# Reading a nanobody's interface with a bacterial DUF1844 protein

The starting design is a 120-residue nanobody (VHH) that sits across the helices and neighboring loops of a bacterial DUF1844 domain-containing protein.

Target sequence: MSDAKNREELPPPGSPPELPTLDFSTFVLSIIGSAYVHLGDAPSPDGREEQNLILAHQDIDLLSLLQEKTKGNLSGDEERLLEQALYDLRMRYLEVSKRS

Starting design: QVQLVESGGGMVQPGGSLRLSCAASGFTFRKYYMSWVRRAPGKGPEWVSTILLSPRLTDYADSVKGRFTISRDNAKNTLYLQMNSLKPEDTALYYCAKTEPPLPLVFDYWGQGTQVTVSS

Predicted structure:
């Protein structure tokens, strides 16, 4: 108990910073990240680049569901993030779908 | 090897502007979220901003909204932070951080930082 607060030293250079607390924007960013992985635009955590358009579509649908279920209960910035994310991801999905 | 090199820091008066740059190498820059994190004297690290793979998808801490703009140039492997209307509380060491999708706030690499000092 007595040593729980002994964190005066800065982490070494190159160490990751302390994570911010989870909030709605962070949750939305995680779903967007999943969509990018399933679109093949970003690597998965294991470094593989895999495209799964069924799952990409599902990720976008989850964002659409969030937008509908949170209508009237978001800050302006949260609403903007969802709106921009849905626009950009839907456009990207169409582009990727036409190539495959 | 992943390298992130921040630059563009300096001393400015309140209300002034600075543009930070971060040169990235050792990974496919365009495929990763990038973030700015700052550490003020005597305080822990504070997340400032994140930009996703689409440069239109950005998020900011409340303390900097409307004053700071994150951007990226994927052709130059460079991340930017335009800081306007600077305040004394913006004084900090600013780090460029690499994130890994889908994990937007898990940073696996960050640089040595560039110092920003805002004083009258």
């Amino acid at each position: 108990m007595s040593d729980a607060k002994n964190r005066e030293e800065l982490p070494p250079p190159g160490s990751p910073p302390e994570l911010p607390t989870l909030d709605f924007s962070t949750f939305v960013l995680s779903i967007i990240g999943s969509a990018y992985v399933h679109l093949g635009d970003a690597p998965s955590p294991d470094g593989r680049e895999e495209q799964n358009l069924i799952l990409a579509h599902q990720d976008i649908d989850l964002l659409s569901l969030l937008q509908e279920k949170t209508k009237g209960n978001l800050s302006g910035d949260e609403e903007r993030l969802l709106e921009q994310a849905l626009y950009d991801l839907r456009m990207r999905y169409l582009e990727v779908s036409k190539r495959s | 090897q992943v390298q992130l090199v921040e630059s563009g820091g300096g001393m400015v008066q309140p209300g002034g502007s600075l543009r930070l740059s971060c040169a990235a190498s050792g990974f496919t820059f365009r495929k990763y979220y990038m973030s700015w994190v700052r550490r003020a004297p005597g305080k822990g690290p504070e997340w400032v901003s994140t930009i996703l793979l689409s440069p239109r998808l950005t998020d900011y801490a409340d303390s900097v909204k409307g004053r700071f703009t994150i951007s990226r140039d994927n052709a130059k492997n460079t991340l930017y932070l335009q800081m306007n209307s600077l305040k004394p509380e913006d004084t900090a060491l600013y780090y460029c951080a690499k994130t890994e999708p889908p994990l937007p706030l898990v940073f696996d690499y960050w640089g040595q930082g560039t110092q920003v000092t805002v004083s009258s």

The binder's CDR1 meets target Y36, P43 and E49. CDR2 lies against target helix residues L29, I32, Y36, Q84 and D88, while CDR3 stretches from target P45 to the proline-rich segment around P17 and P20. Framework residues add contacts, including a salt bridge from binder K65 to target D77. Numbering runs sequentially along each chain, without an antibody scheme.

All structures and binding effects here are computed, and none has been measured. Each trial is compared with the reference, meaning the best design so far.

## CDR3 and CDR1 near target L29 and S30

Trial 1. Is P102D with F107R an upgrade?

Result: Yes, a predicted upgrade, and both swaps enter the reference. Binder D102 stays against target P45 and trades proline's contact with G33 for a backbone hydrogen bond to S30. Binder R107 gives up phenylalanine's packing against target P17. The pose shifts, bringing binder Y33 and T50 onto target L29. Replacing proline frees a backbone NH, which may help, but neither swap can be credited alone.

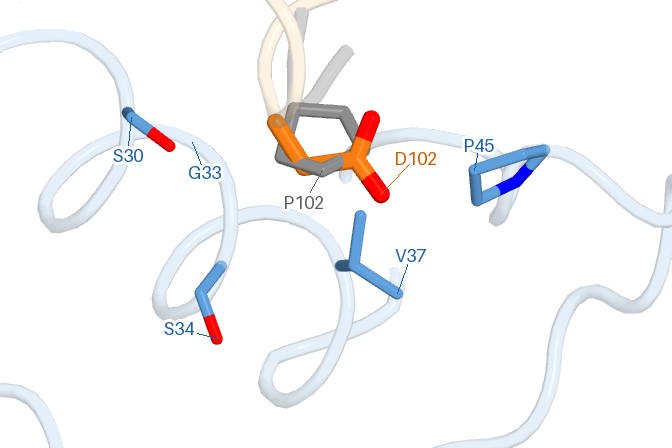
P102D beside target S30, G33, S34, V37 and P45, with the old side chain gray, the new one orange and target residues blue. Throughout, dashed lines are the polar contacts of just the one model drawn; the text goes by what most predictions agree on, which may be fewer bonds.

Trial 2. Does Y33W compromise binding relative to the reference?

Result: Yes, predicted binding is severely compromised. Binder Y33 hydrogen-bonds to the backbone of target L29 and G33 and rests against L29 and Y36. With tryptophan, the binder cannot be placed reliably. The larger ring lacks a hydroxyl and probably fits this spot poorly.

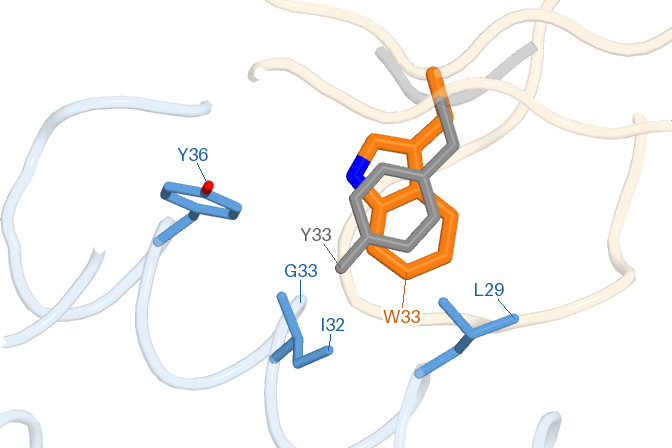
Y33W with target L29, I32, G33 and Y36.

Trial 3. Is it correct to say that the L105N variant outperforms the reference?

Result: Incorrect; predicted performance is on par, so L105 stays. The leucine touches target L22, whereas asparagine finds no lasting partner. The pose shifts, and binder D102 loses its hydrogen bond while binder W110 reaches target P11. The leucine's contact appears dispensable in this setting.

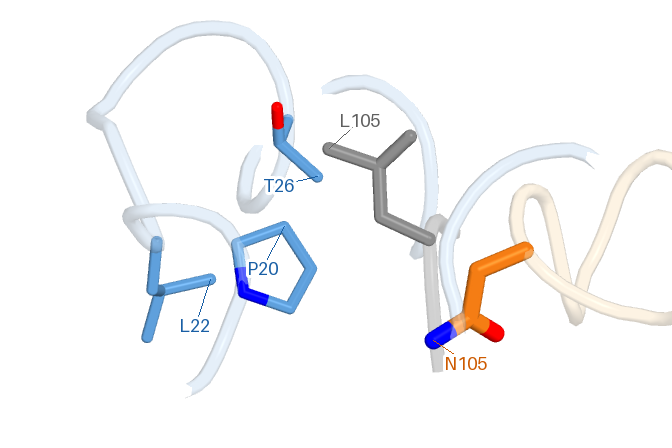
L105N near target P20, L22 and T26.

## Charged side chains and their neighbors

Trial 4. Is binding diminished in the variant with R56N and V106F?

Result: Yes, predicted binding is diminished. Binder R56 forms a salt bridge with target D88, while N56 only grazes Q84. Binder F106 loses valine's faint contact with target L19, and the shifted pose takes binder W47 off target P20 and binder T50 off target L29. Either swap could be responsible.

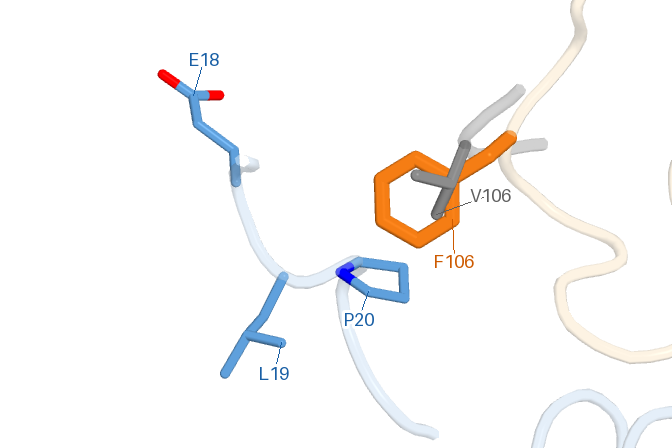
V106F near target E18, L19 and P20, with the old binder laid onto the new pose.

Trial 5. What happens to binding when the binder carries K31L?

Result: Binding is predicted to deteriorate sharply. Binder K31 lies against target P43 and forms a salt bridge with E49, and the leucine variant has no dependable pose. Leucine offers hydrocarbon but no charge, which suggests that the pairing with E49 matters.

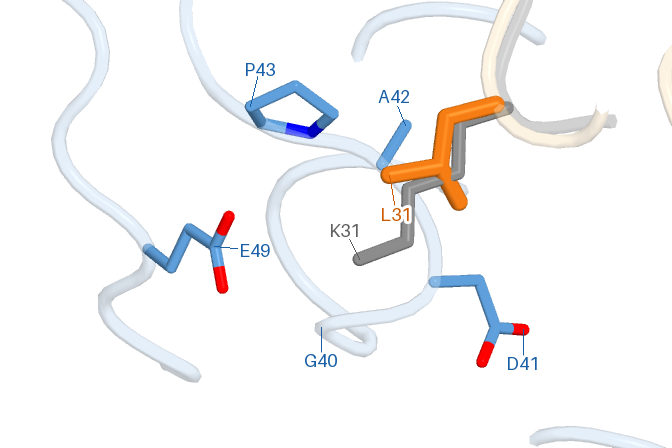
K31L beside target D41, A42, P43 and E49.

Trial 6. Is R56K with D102V an upgrade?

Result: Yes, a computed upgrade, and both swaps are carried forward. Binder V102 keeps the backbone hydrogen bond to target S30 and the packing against P45. Binder K56 drops the salt bridge to target D88 and merely brushes Q84, so that bridge seems nonessential. Valine may suit a neighboring proline ring better than a carboxylate does, though the two swaps are not tested apart.

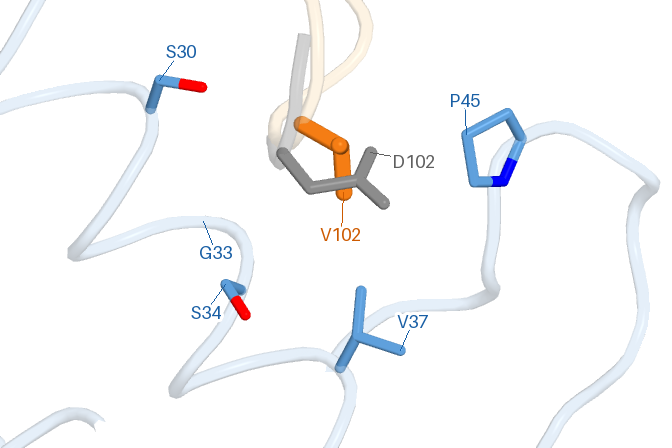
D102V with target S30, G33, S34, V37 and P45.

## The helical face and the target's P43–P45 loop

Trial 7. Does L57Y with P104K compromise binding?

Result: Yes, the prediction is far worse. In the reference, binder L57 rests on target Q84 and A85, and binder P104 covers target L29 and S30. The variant yields no trustworthy placement. A bulky ring at one position or a flexible, charged chain at the other could disturb the fit against the helices.

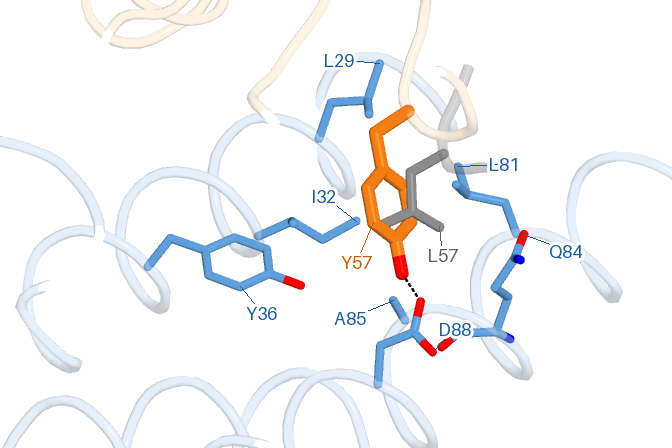
L57Y among target L29, I32, Y36, L81, Q84, A85 and D88.

Trial 8. Is it correct to say that V106M with D108M outperforms the reference?

Result: Incorrect; it is predicted to underperform. Binder M106 reaches target L29, where valine only skimmed L19, and binder M108 grazes target P17, where aspartate had no stable partner. However, the pose shifts, separating binder V102 and P104 from target S30 and binder W47 from target P20. The new packing apparently fails to repay those losses.

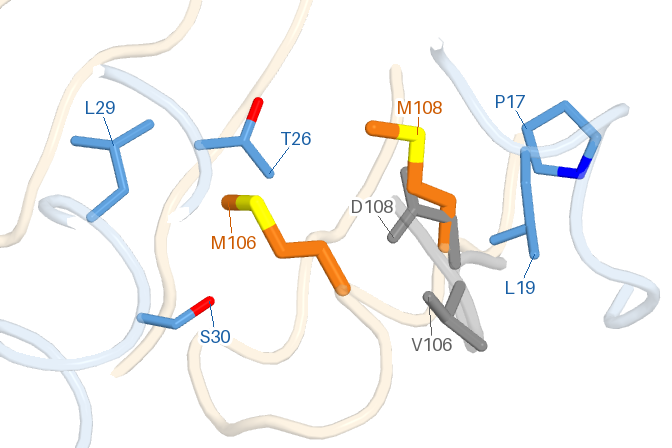
V106M and D108M with target P17, L19, T26, L29 and S30.

Trial 9. Is binding diminished in the variant with Y32V and T58Q?

Result: Yes, modelled binding is greatly diminished. Binder Y32 leans on target P43, a contact the shorter valine loses. Binder position 58 hardly touches target L81 before or after. The shifted pose makes some new packing but breaks the hydrogen bond from binder V102 to target S30. The missing ring is the likelier cause, although T58Q cannot be excluded.

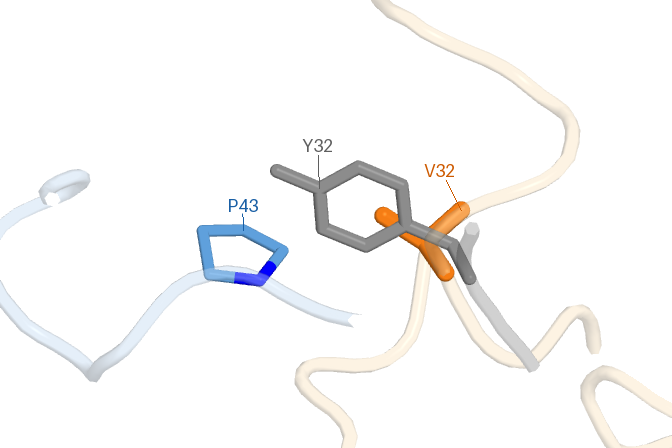
Y32V next to target P43.

Trial 10. What happens to binding when the binder carries L103Y?

Result: Binding is predicted to improve, and Y103 joins the reference. Leucine here has no persistent contact, whereas tyrosine packs against target P45. Aromatic faces often pair well with proline rings, which may explain the gain. The pose also adjusts, setting binder L52 on target Y36 and binder L105 on target T26, while binder W47 leaves target P20.

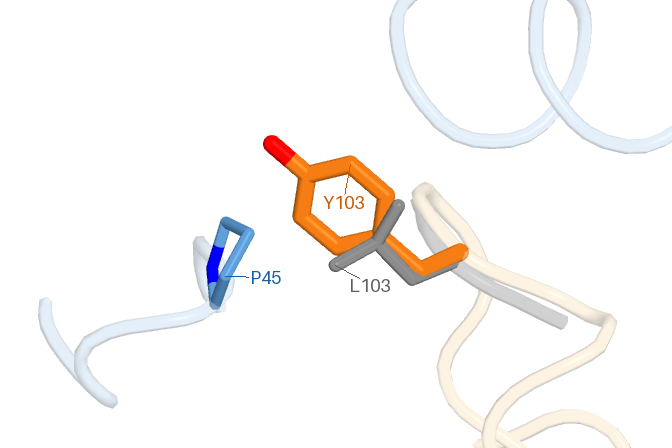
L103Y next to target P45.

## Around target Y36

Trial 11. Is Y33N with L105E an upgrade?

Result: No, a large predicted downgrade. Binder N33 loses tyrosine's hydrogen bonds to the target backbone and its packing against L29 and Y36. Binder E105 loses leucine's contacts with target P20 and T26. Trials 2 and 3 point to position 33 as the more sensitive one, but a new charge at 105 may carry its own cost.

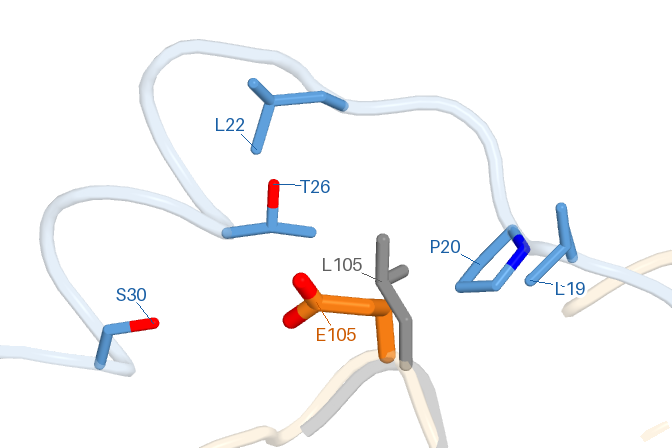
L105E near target L19, P20, L22, T26 and S30.

Trial 12. Does L53F compromise binding relative to the reference?

Result: Yes, expected binding suffers badly. Binder L53 touches target Y36 and D41, while F53 touches Y36 and A42. Although contacts form elsewhere, binder Y33 and L52 both leave target Y36, and binder S54 loses its hydrogen bond to target D88. The larger ring seems to displace its neighbors.

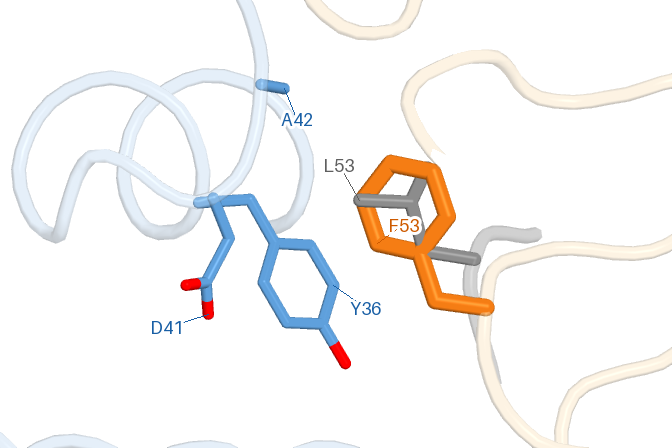
L53F with target Y36, D41 and A42.

Trial 13. Is it correct to say that L53P with Y103F outperforms the reference?

Result: Incorrect; it is predicted to fall far short. The reference sets binder L53 against target Y36 and D41 and binder Y103 against target P45, but the variant has no reliable pose. Phenylalanine preserves an aromatic ring, while proline shortens the side chain and constrains the backbone. L53P is therefore the stronger suspect, though it is not isolated.

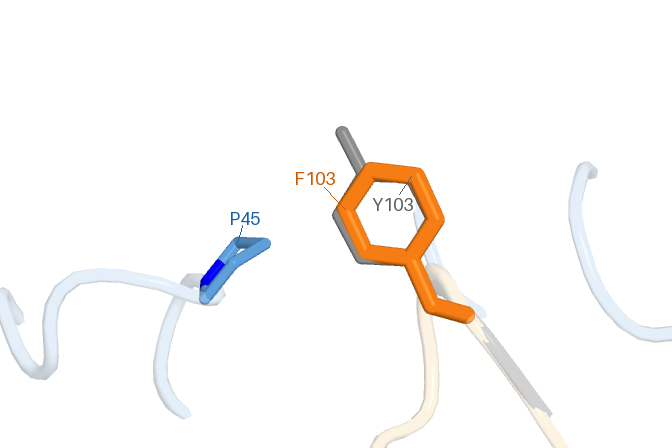
Y103F next to target P45.

## The rim of the interface

Trial 14. Is binding diminished in the variant with T58I and D108T?

Result: Yes, computed binding is diminished. Binder T58 and D108 only brush target L81 and G14, respectively, and their replacements hold no steady contact. Binder D62 also ends up near target D77. Repulsion between these acids may contribute, since the faint lost contacts explain little.

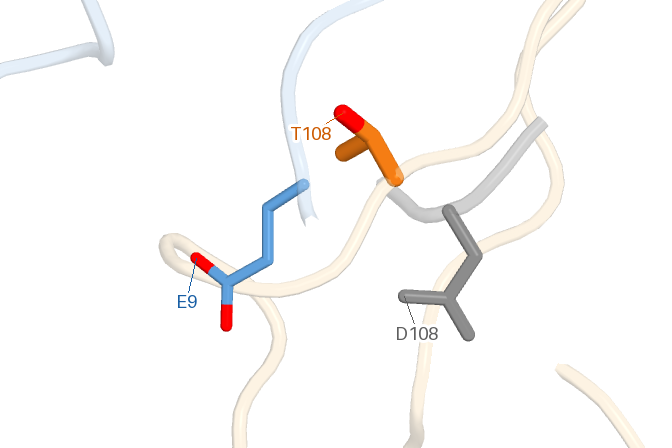
D108T with target E9.

Trial 15. What happens to binding when the binder carries R107Y?

Result: Binding is expected to deteriorate. Binder R107 only skims target P17, whereas tyrosine packs against P16 and P20. The binder's framework residues P45 and W110 also gain contacts with this part of the target. The contacts do not explain the decline, and they show that a busier interface need not rank higher.

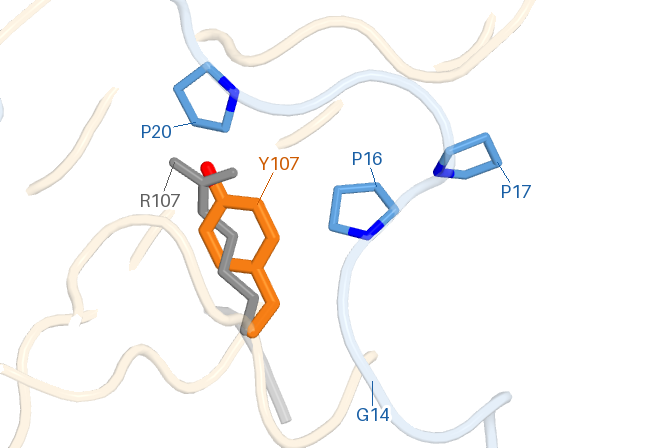
R107Y beside target G14, P16, P17 and P20.

## CDR2 and its neighboring loops

Trial 16. Is L53G with Y103N an upgrade?

Result: No, it is modelled as a steep downgrade, with no dependable placement. Glycine removes the side chain that meets target Y36 and D41, and asparagine removes the ring that meets target P45. Both swaps strip away nonpolar surface, and both may contribute.

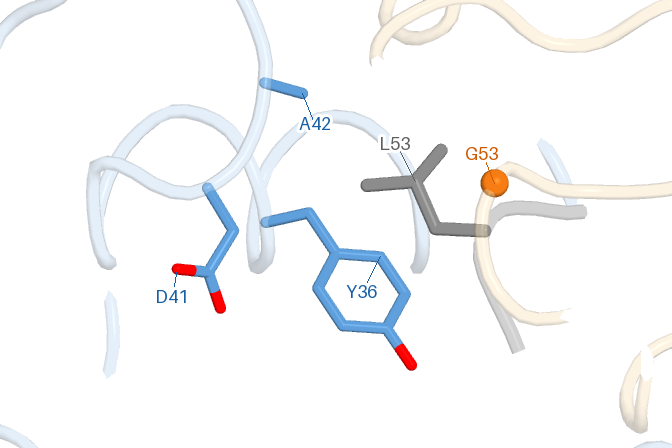
L53G with target Y36, D41 and A42.

Trial 17. Does L57F with V102P compromise binding?

Result: Yes, predicted binding is compromised. Binder F57 keeps leucine's contacts with target Q84 and A85 and adds L29, I32, Y36, L81 and D88. Binder P102, which has no backbone NH, loses valine's hydrogen bond to target S30 and only grazes P45. In the shifted pose, binder Y33 gains other packing but lets go of target L29. The lost hydrogen bonds may outweigh the added surface, though neither swap is isolated.

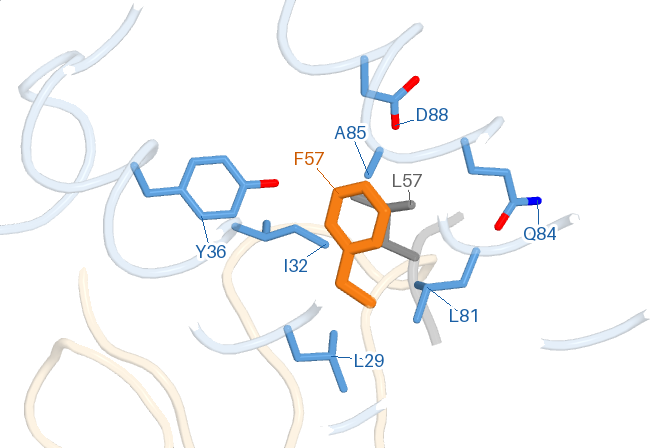
L57F among target L29, I32, Y36, L81, Q84, A85 and D88.

Trial 18. Is it correct to say that the K31D variant outperforms the reference?

Result: Incorrect; its predicted binding is far poorer. Binder D31 still touches target P43, but the salt bridge to E49 is gone, and binder L52 slips off target Y36. Together with K31L, this suggests that the position needs a positive charge facing the target's glutamate.

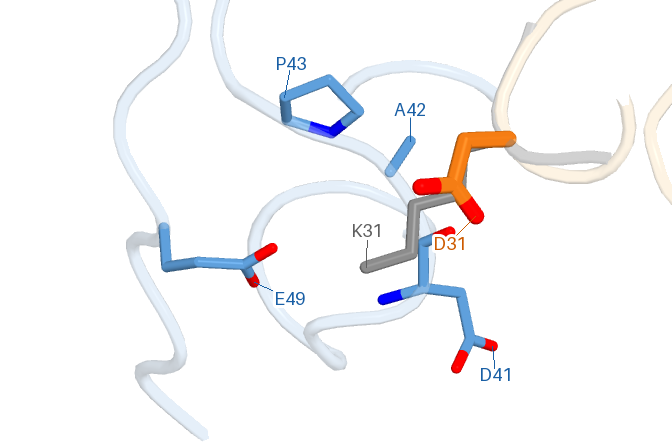
K31D beside target D41, A42, P43 and E49.

Trial 19. Is binding diminished in the L53D variant?

Result: Yes, expected binding is heavily diminished, and no convincing pose emerges. Aspartate would put a charge where leucine lies against target Y36, close to the acidic D41. Lost nonpolar packing and repulsion are both plausible causes.

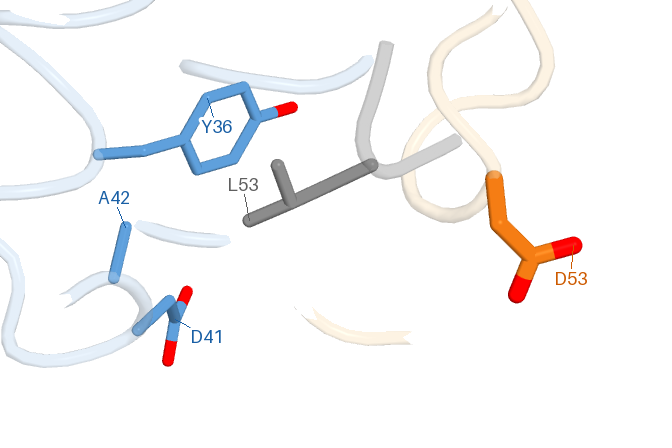
L53D with target Y36, D41 and A42.

## The whole interface

The best design overall is the reference established in trial 10. It differs from the start by R56K, P102V (by way of aspartate), L103Y and F107R. Its predicted binding is far better than that of the start, and its interface is modelled with moderate confidence.

Final design: QVQLVESGGGMVQPGGSLRLSCAASGFTFRKYYMSWVRRAPGKGPEWVSTILLSPKLTDYADSVKGRFTISRDNAKNTLYLQMNSLKPEDTALYYCAKTEPVYPLVRDYWGQGTQVTVSS

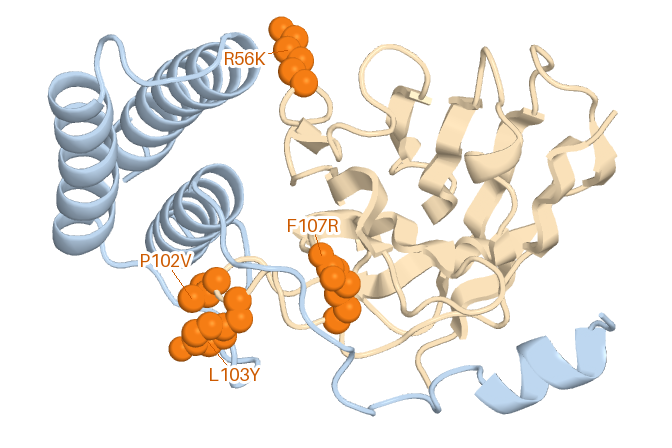
The whole final complex, with the target pale blue, the binder pale orange and side chains that differ from the start as orange spheres.

## What this target wants from a binder

In CDR1, the predictions favor a positive side chain at binder position 31 facing target E49, and tyrosine at 33, where it both packs and hydrogen-bonds to the target's helix. An aromatic ring at 32, against target P43, also looks useful, though that evidence comes from a paired swap.

In CDR2, they favor leucine at 53 against target Y36 and D41. Shape seems to count as much as hydrophobicity, since phenylalanine and aspartate each fare far worse alone, as do the pairs containing proline or glycine. Binder L52, S54 and L57 complete this patch in the best design.

In CDR3, they favor a non-proline residue such as valine at 102, with its backbone bonded to target S30, and tyrosine at 103 against target P45. Binder P104 stays over target L29 and S30, position 105 tolerates asparagine, and arginine ranks above tyrosine at 107.

The predictions argue against removing or reversing the charge at binder position 31, resizing the side chains at 33 or 53, and adding bulk merely to gain contacts, especially where it unsettles the fit around target L29, S30 and Y36.